# Nanobody variants against a bacterial RelE/ParE family toxin

The target was a bacterial RelE/ParE family toxin from a type II toxin-antitoxin system.

Target sequence: MSYQVLVGHEAEKTIVKLDRTTAGRIRDQIRKIAANPFDPRISNQLKMTPEKRYSRVGDWRIVYEVNEIQKVIDVSAVQHRSRVYKELKK

Starting nanobody sequence: EVQLVESGGGLVQPGRSLTLSCAASGSTLAGYPAGWYRQAPGKQRELVAAISRVIIQYADSVKGRFTISRDNAKNSIYLQMNSLRPEDTALYYCARHERGKTTKIYWGQGTQVTVSS

This is the structural model for those sequences.
Amino acid sequence: MSYQVLVGHEAEKTIVKLDRTTAGRIRDQIRKIAANPFDPRISNQLKMTPEKRYSRVGDWRIVYEVNEIQKVIDVSAVQHRSRVYKELKK
Amino acid sequence: EVQLVESGGGLVQPGRSLTLSCAASGSTLAGYPAGWYRQAPGKQRELVAAISRVIIQYADSVKGRFTISRDNAKNSIYLQMNSLRPEDTALYYCARHERGKTTKIYWGQGTQVTVSS
């Protein structure tokens, strides 16, 4: 049984702006998350928001939440590590 | 609100092909996650294939045999089903998800696919 992935609007906007290779790697990781969203090799729990998890692809993080009842994974953000640093400095 | 109408189901022999269509009205499919689910008698509804702007997914049981596609100009999604097996027998539903944190799903009425000799 696989989870259906719902990619939020902002995460979609980020993915479509990426170069083909990086976007492909992110999509591949999203498919791995869909197959096993709690796989410890790829999934980490966020400490401050324990209902959310993330998975890393190079310098990118895929932030998501698992709805076990509806069998849905909500990908709320795809974030570059350097962007988070810039926003915190401002 | 979106209304979904499936078509293309029928009775076919094992190994044959069918194409299911789902036409949307009242709202667009573009920009929303959409897909095909199926439910066999006595079983839970399961995801078959899903499509969005950024990703396509398939259930393991249909991967390599089924292909989902979307035609935004016709406001429709399709499911090409090849190499059909008796275990593919089910009522097939088209679905579109809403955006946002609270997931709402719009369902079609379903179209029956029966794979039998």
């Amino acid at each position: 049984m696989s989870y259906q992935v719902l990619v939020g609007h902002e995460a979609e906007k980020t993915i479509v702006k990426l170069d083909r290779t990086t976007a492909g790697r992110i999509r591949d990781q999203i498919r791995k998350i869909a197959a096993n969203p709690f796989d410890p090799r790829i999934s980490n729990q966020l400490k401050m928001t324990p209902e959310k998890r993330y998975s890393r692809v190079g310098d990118w993080r895929i932030v998501y939440e698992v709805n076990e009842i509806q069998k849905v994974i909500d990908v709320s953000a795809v974030q570059h590590r350097s962007r988070v640093y810039k926003e915190l400095k401002k | 609100e979106v209304q979904l109408v499936e078509s293309g189901g029928g009775l076919v022999q094992p190994g044959r092909s069918l194409t299911l269509s789902c036409a949307a009205s009242g709202s667009t499919l573009a920009g929303y996650p959409a897909g095909w689910y199926r439910q066999a008698p006595g079983k839970q509804r399961e995801l078959v294939a899903a499509i969005s702007r950024v990703i396509i997914q398939y259930a393991d049981s249909v991967k390599g045999r089924f292909t989902i596609s979307r035609d935004n100009a016709k406001n429709s999604i399709y499911l090409q089903m090849n190499s059909l097996r008796p275990e593919d027998t089910a009522l097939y539903y088209c679905a579109r998800h809403e955006r946002g944190k609270t997931t709402k799903i719009y369902w079609g009425q379903g179209t029956q696919v029966t794979v039998s000799s």

All structures and binding changes were computed predictions, not measurements.

1. T103I improved predicted binding over the starting design, and this variant became the reference. In CDR3, Thr103 had packed against target Leu6. The larger, nonpolar isoleucine also reached target Gln70 and Val72 and made a backbone hydrogen bond to Gln70. Binder Arg99 and Ile105 gained packing too, so fuller coverage of this patch probably helped.

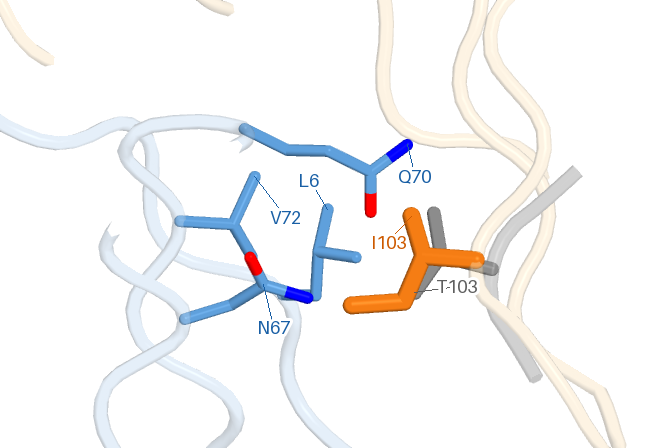
T103I, with the old side chain in gray, the new one in orange, and target Leu6, Asn67, Gln70 and Val72 in blue. Only one of the repeated predictions is pictured each time, with dashes for its possible hydrogen bonds; the text follows the consensus of the predictions, so the two can differ.

2. With I103F in place, the binder was expected to bind worse than the reference. The ring packed against target Asn67, Gln70 and Val72 but lost the Leu6 contact and the backbone hydrogen bond, suggesting a poorer fit. Ile103 was retained.

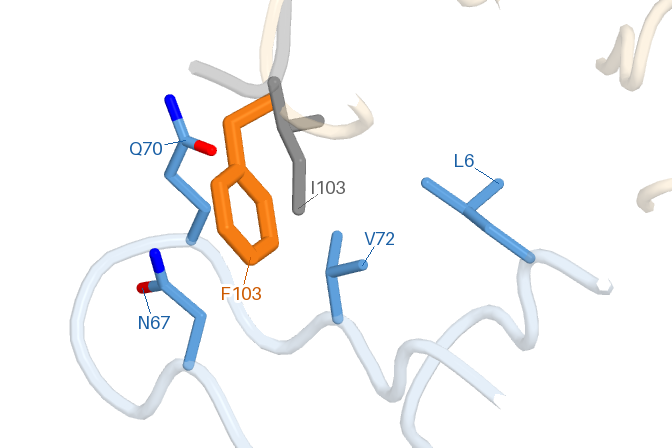
I103F beside target Leu6, Asn67, Gln70 and Val72.

3. As for I105L, modelled binding ended up about the same. Ile105 in CDR3 had rested against target Gln70, which leucine only grazed, so close packing there seemed to matter little. The mutation was not kept.

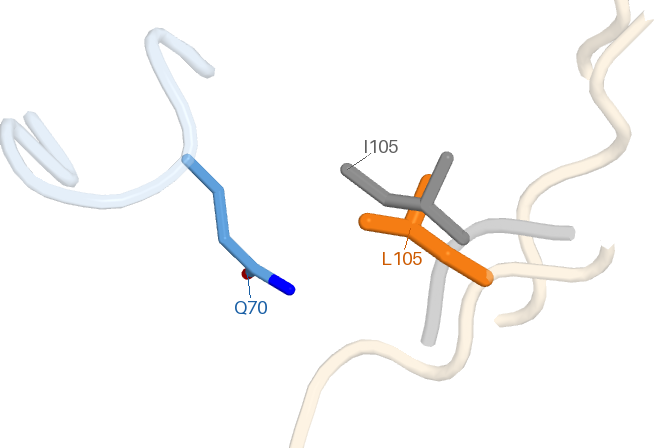
I105L beside target Gln70.

4. Predicted affinity for the P33L variant fell sharply. Pro33 in CDR1 had packed against target Leu6. The variant could not be placed reliably on the target, so no new contacts were available to explain the loss. Proline was retained.

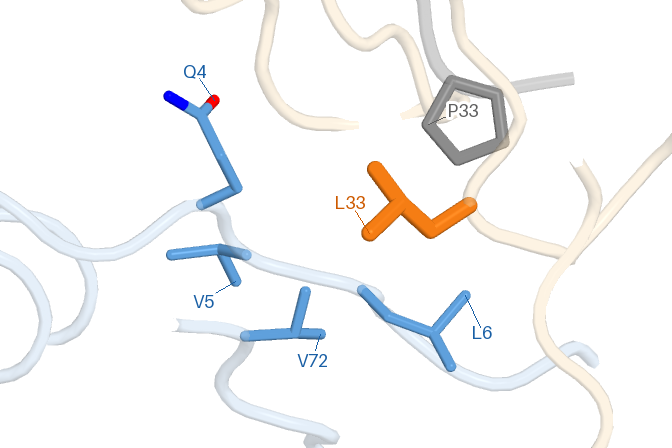
P33L with target Gln4, Val5, Leu6 and Val72.

5. V54Y greatly worsened predicted binding and was discarded. Val54 in CDR2 had packed against target Val7 and Glu12, whereas tyrosine met Val7 and Ile15. Its backbone hydrogen bond to target Arg27 survived, but that from binder Ile56 to target Arg31 was lost, suggesting that the bulky ring displaced the loop.

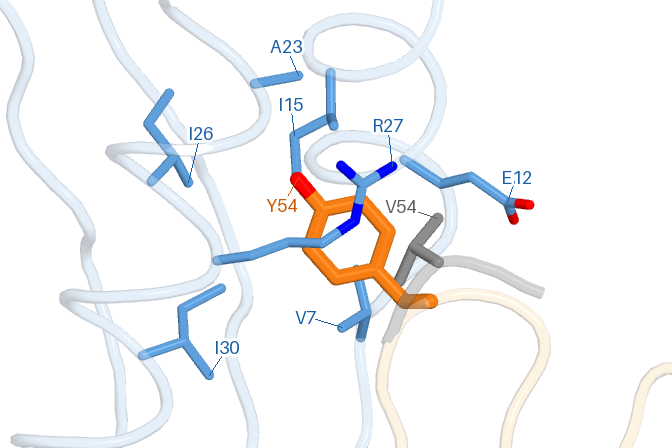
V54Y with target Val7, Glu12, Ile15 and Arg27.

6. With R99H, the binder was predicted to bind worse. Arg99 in CDR3 had lain against target Leu6, Gly8 and Asp74, forming a salt bridge with the aspartate. Histidine, shorter and mostly uncharged, lost the bridge and only brushed target Leu6, Val7 and Gly8. Arginine stayed.

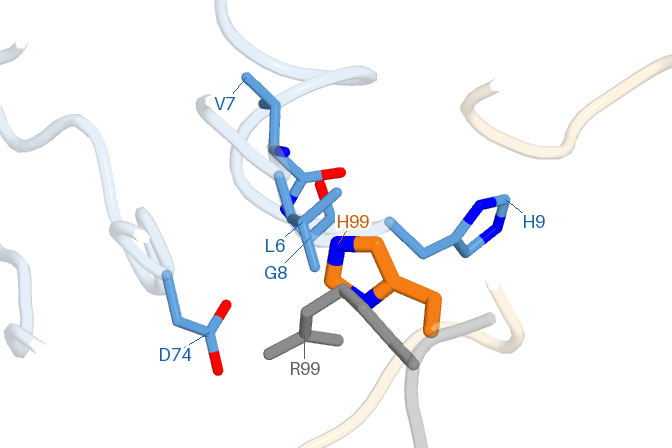
R99H near target Leu6, Val7, Gly8 and Asp74.

7. For V54G, computed binding ended up weaker, and valine was kept. Glycine gave up the packing on target Val7 and Glu12 and the hydrogen bond to Arg27, while binder Ile55 and His97 also lost contacts. New hydrogen bonds from binder Ser52 and Arg53 to the target Val7 backbone apparently did not compensate.

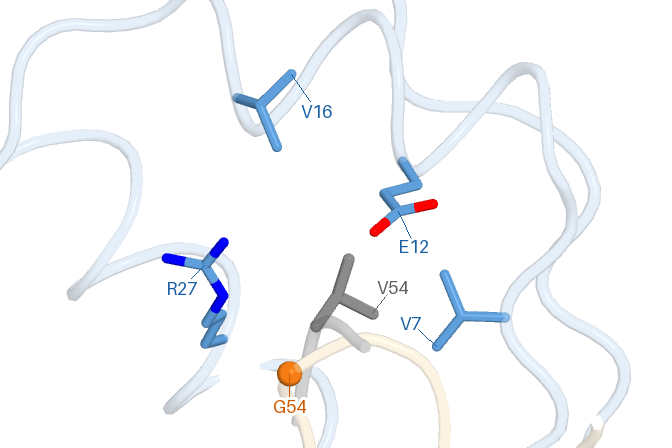
V54G with target Val7, Glu12, Val16 and Arg27.

8. Predicted affinity rose for the S52T variant, which became the reference. Ser52 in CDR2 had made no consistent target contact, and threonine touched target Val5 only lightly. The contacts did not clearly explain the gain, although the added methyl group may have steadied the loop.

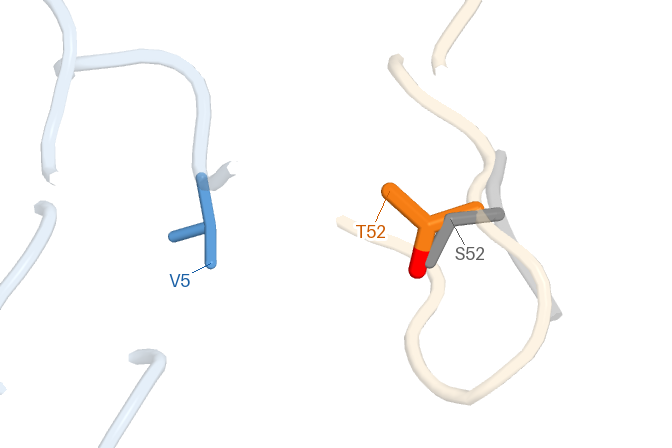
S52T beside target Val5.

9. H97F improved predicted binding and was carried into the reference. His97 in CDR3 had packed against target Gln4 and Leu6 and hydrogen-bonded to Gln4. Phenylalanine lost that bond but extended the packing to target Val72. Meanwhile, binder Leu47, Ala50 and Gln57 stopped packing against target Gln4, so those contacts appeared dispensable.

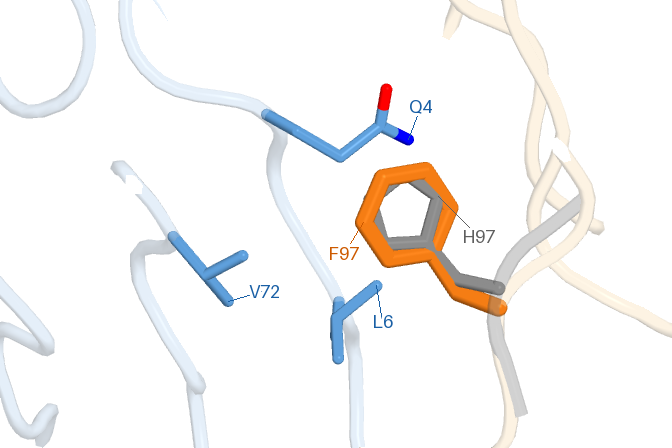
H97F with target Gln4, Leu6 and Val72.

10. With Q57L in place, the binder was expected to bind about as well as the reference. Gln57 in CDR2 had hydrogen-bonded to the backbone of target Tyr3 and Val5. Leucine lost these bonds, and binder Tyr37 lost its bond to target Gln4. Continued packing on target Val5 and a new contact with Arg31 may have offset the losses. Glutamine was retained.

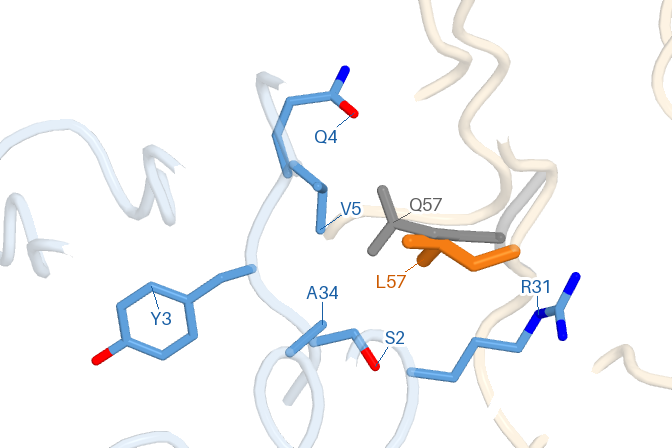
Q57L near target Tyr3, Gln4, Val5 and Arg31.

11. As for V54A, modelled binding weakened, and the reference stood. Alanine kept the contact with target Val7 and the backbone hydrogen bond to Arg27 but no longer reached Glu12 or Ile15. Together with the glycine and tyrosine results, this suggested a space suited to a medium-sized side chain.

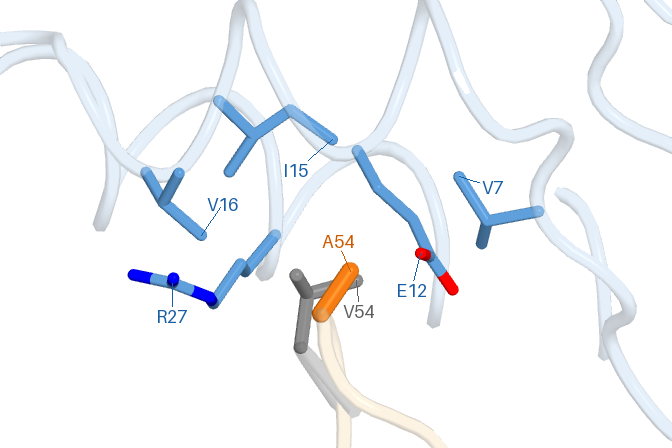
V54A with target Val7, Glu12, Ile15 and Arg27.

12. Predicted affinity for the T52I variant dropped steeply, so threonine stayed. Isoleucine packed against target Val5 and Val7, where threonine had only skimmed Val5. The added contact did not explain the drop. Crowding or loss of the hydroxyl shared by serine and threonine may have been responsible.

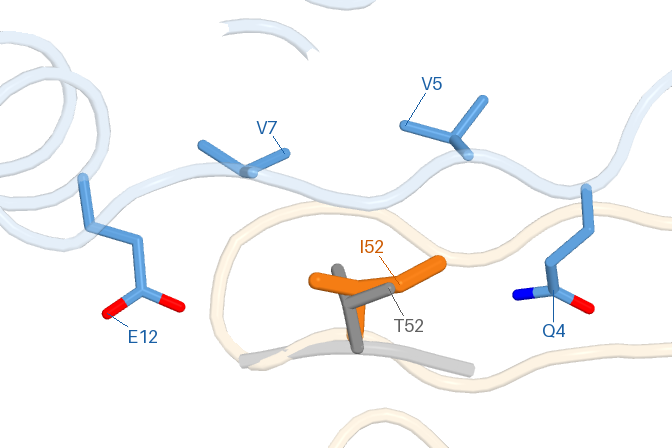
T52I near target Gln4, Val5, Val7 and Glu12.

13. I55L left predicted binding about steady and was not adopted. Ile55 in CDR2 had packed against Val5 on a target strand and Arg27, Ile30 and Arg31 on a target helix. Leucine, similar in size and equally nonpolar, kept all but the Ile30 contact.

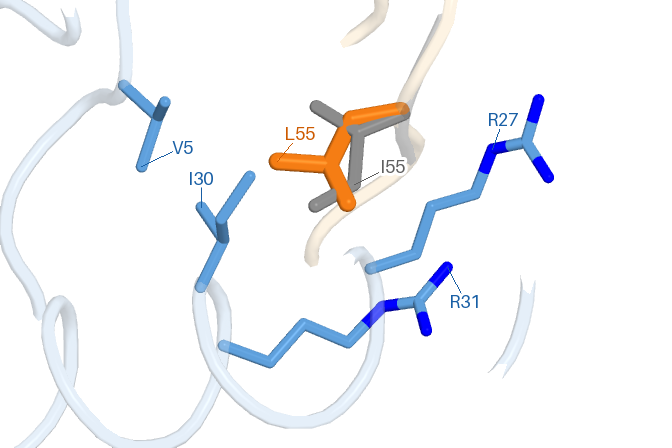
I55L with target Val5, Arg27, Ile30 and Arg31.

14. With F97S, the binder was predicted to bind about the same, and Phe97 stayed. Serine replaced the ring's packing on target Gln4, Leu6 and Val72 with a hydrogen bond to Gln4, which binder Leu47 and Ala50 contacted again. The two arrangements seemed comparable, so an aromatic ring was apparently not required.

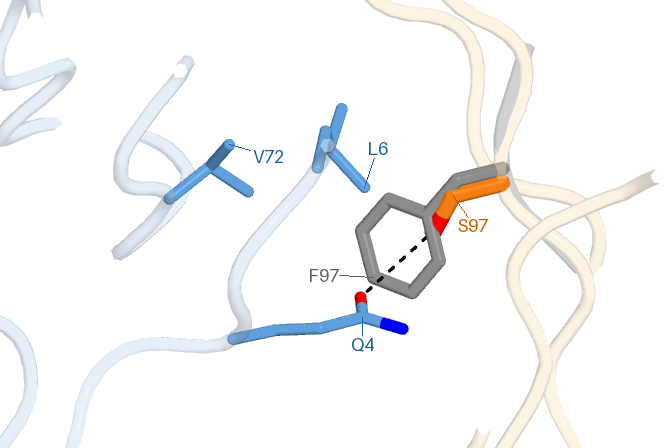
F97S beside target Gln4, Leu6 and Val72.

15. For R99D, computed binding ended up worse, and the mutation was dropped. Aspartate made no lasting target contact, giving up arginine's packing on target Leu6 and Gly8 and its salt bridge to Asp74. Repulsion between the two acidic groups may have contributed. Binder Ile55 and Ile105 also lost contacts, with target Arg27 and Gln70 respectively.

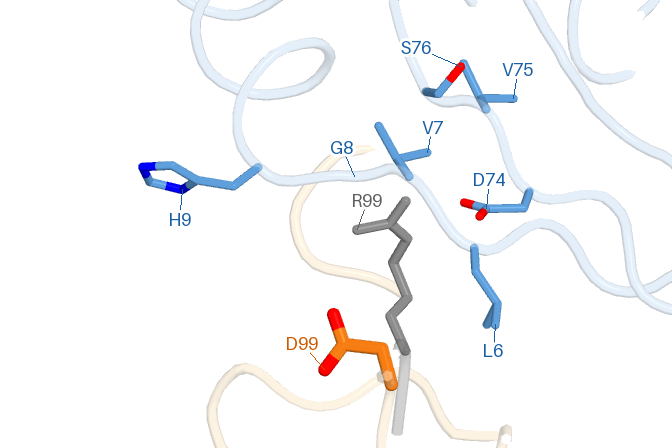
R99D near target Leu6, Gly8, His9 and Asp74.

16. Predicted affinity for the R99K variant stayed about level. Lysine lost the packing on target Leu6 and Gly8 but lay against Asp74 and preserved the salt bridge. Set beside histidine and aspartate, it pointed to a long, positively charged side chain as the likely requirement. Arg99 was retained.

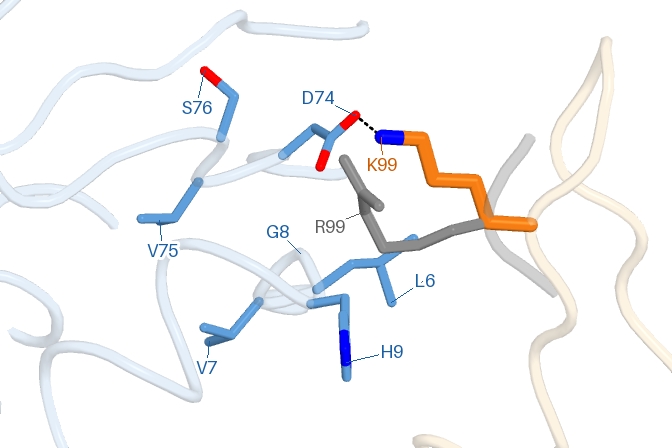
R99K near target Leu6, Gly8, His9 and Asp74.

17. I55W made predicted binding far worse and was rejected. Tryptophan kept isoleucine's packing partners and added target Val7, but its neighbours suffered. Binder Arg53 lost its salt bridge to target Glu12, Ile56 its backbone hydrogen bond to target Arg31, and Gln57 its packing on target Val5. The large ring probably pushed CDR2 out of position.

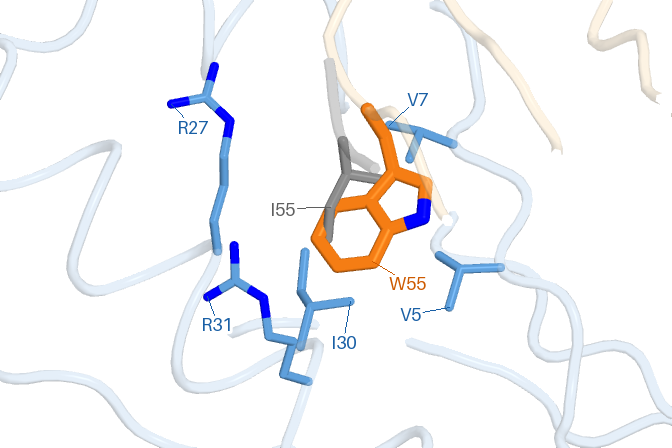
I55W with target Val5, Val7, Arg27, Ile30 and Arg31.

18. With I55F in place, the binder was expected to bind worse, and Ile55 stayed. Phenylalanine met the same target residues as isoleucine, so the contacts did not explain the decline. The trend from leucine through phenylalanine to tryptophan suggested a growing penalty for bulk.

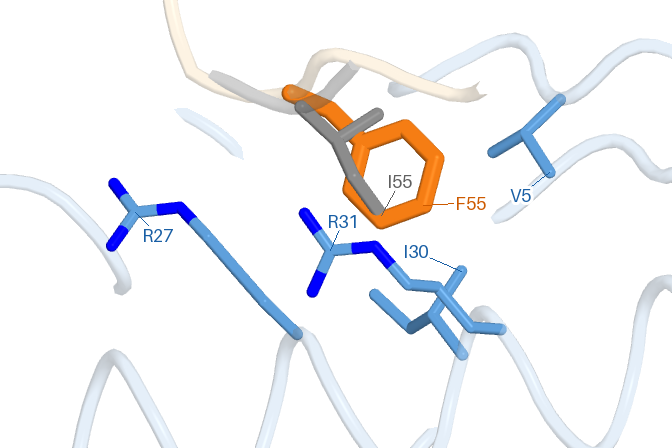
I55F with target Val5, Arg27, Ile30 and Arg31.

The best design overall was S52T+H97F+T103I. It had a confidently modelled interface and was predicted to bind far better than the starting nanobody.

Final sequence: EVQLVESGGGLVQPGRSLTLSCAASGSTLAGYPAGWYRQAPGKQRELVAAITRVIIQYADSVKGRFTISRDNAKNSIYLQMNSLRPEDTALYYCARFERGKTIKIYWGQGTQVTVSS

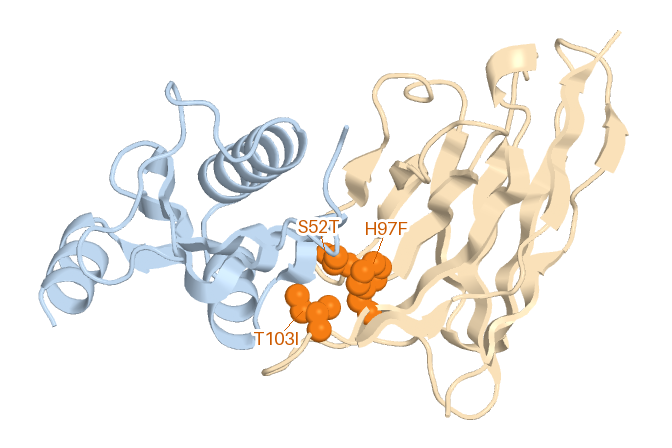
The final complex, with the target in pale blue, the binder in pale orange and the side chains changed by S52T+H97F+T103I as orange spheres.

The predictions favored a binder that engaged this target mainly through CDR2 and CDR3. In CDR2, they preferred medium-sized aliphatic side chains: valine at 54 against target Val7, Glu12 and Ile15, and isoleucine or leucine at 55 between target Val5 and the helix bearing Arg27 and Arg31. These were compatible with the loop's backbone hydrogen bonds to that helix and the salt bridge from binder Arg53 to target Glu12. Threonine was the best residue tried at binder position 52.

In CDR3, the predictions favored isoleucine at 103 over target Leu6, Gln70 and Val72, and arginine or lysine at 99 opposite target Asp74. Binder position 97 accepted phenylalanine or serine, and 57 and 105 tolerated leucine. The predictions disfavored aromatic rings at binder positions 54, 55 and 103, smaller residues at 54, isoleucine at 52, leucine in place of Pro33, and loss of the positive charge at 99.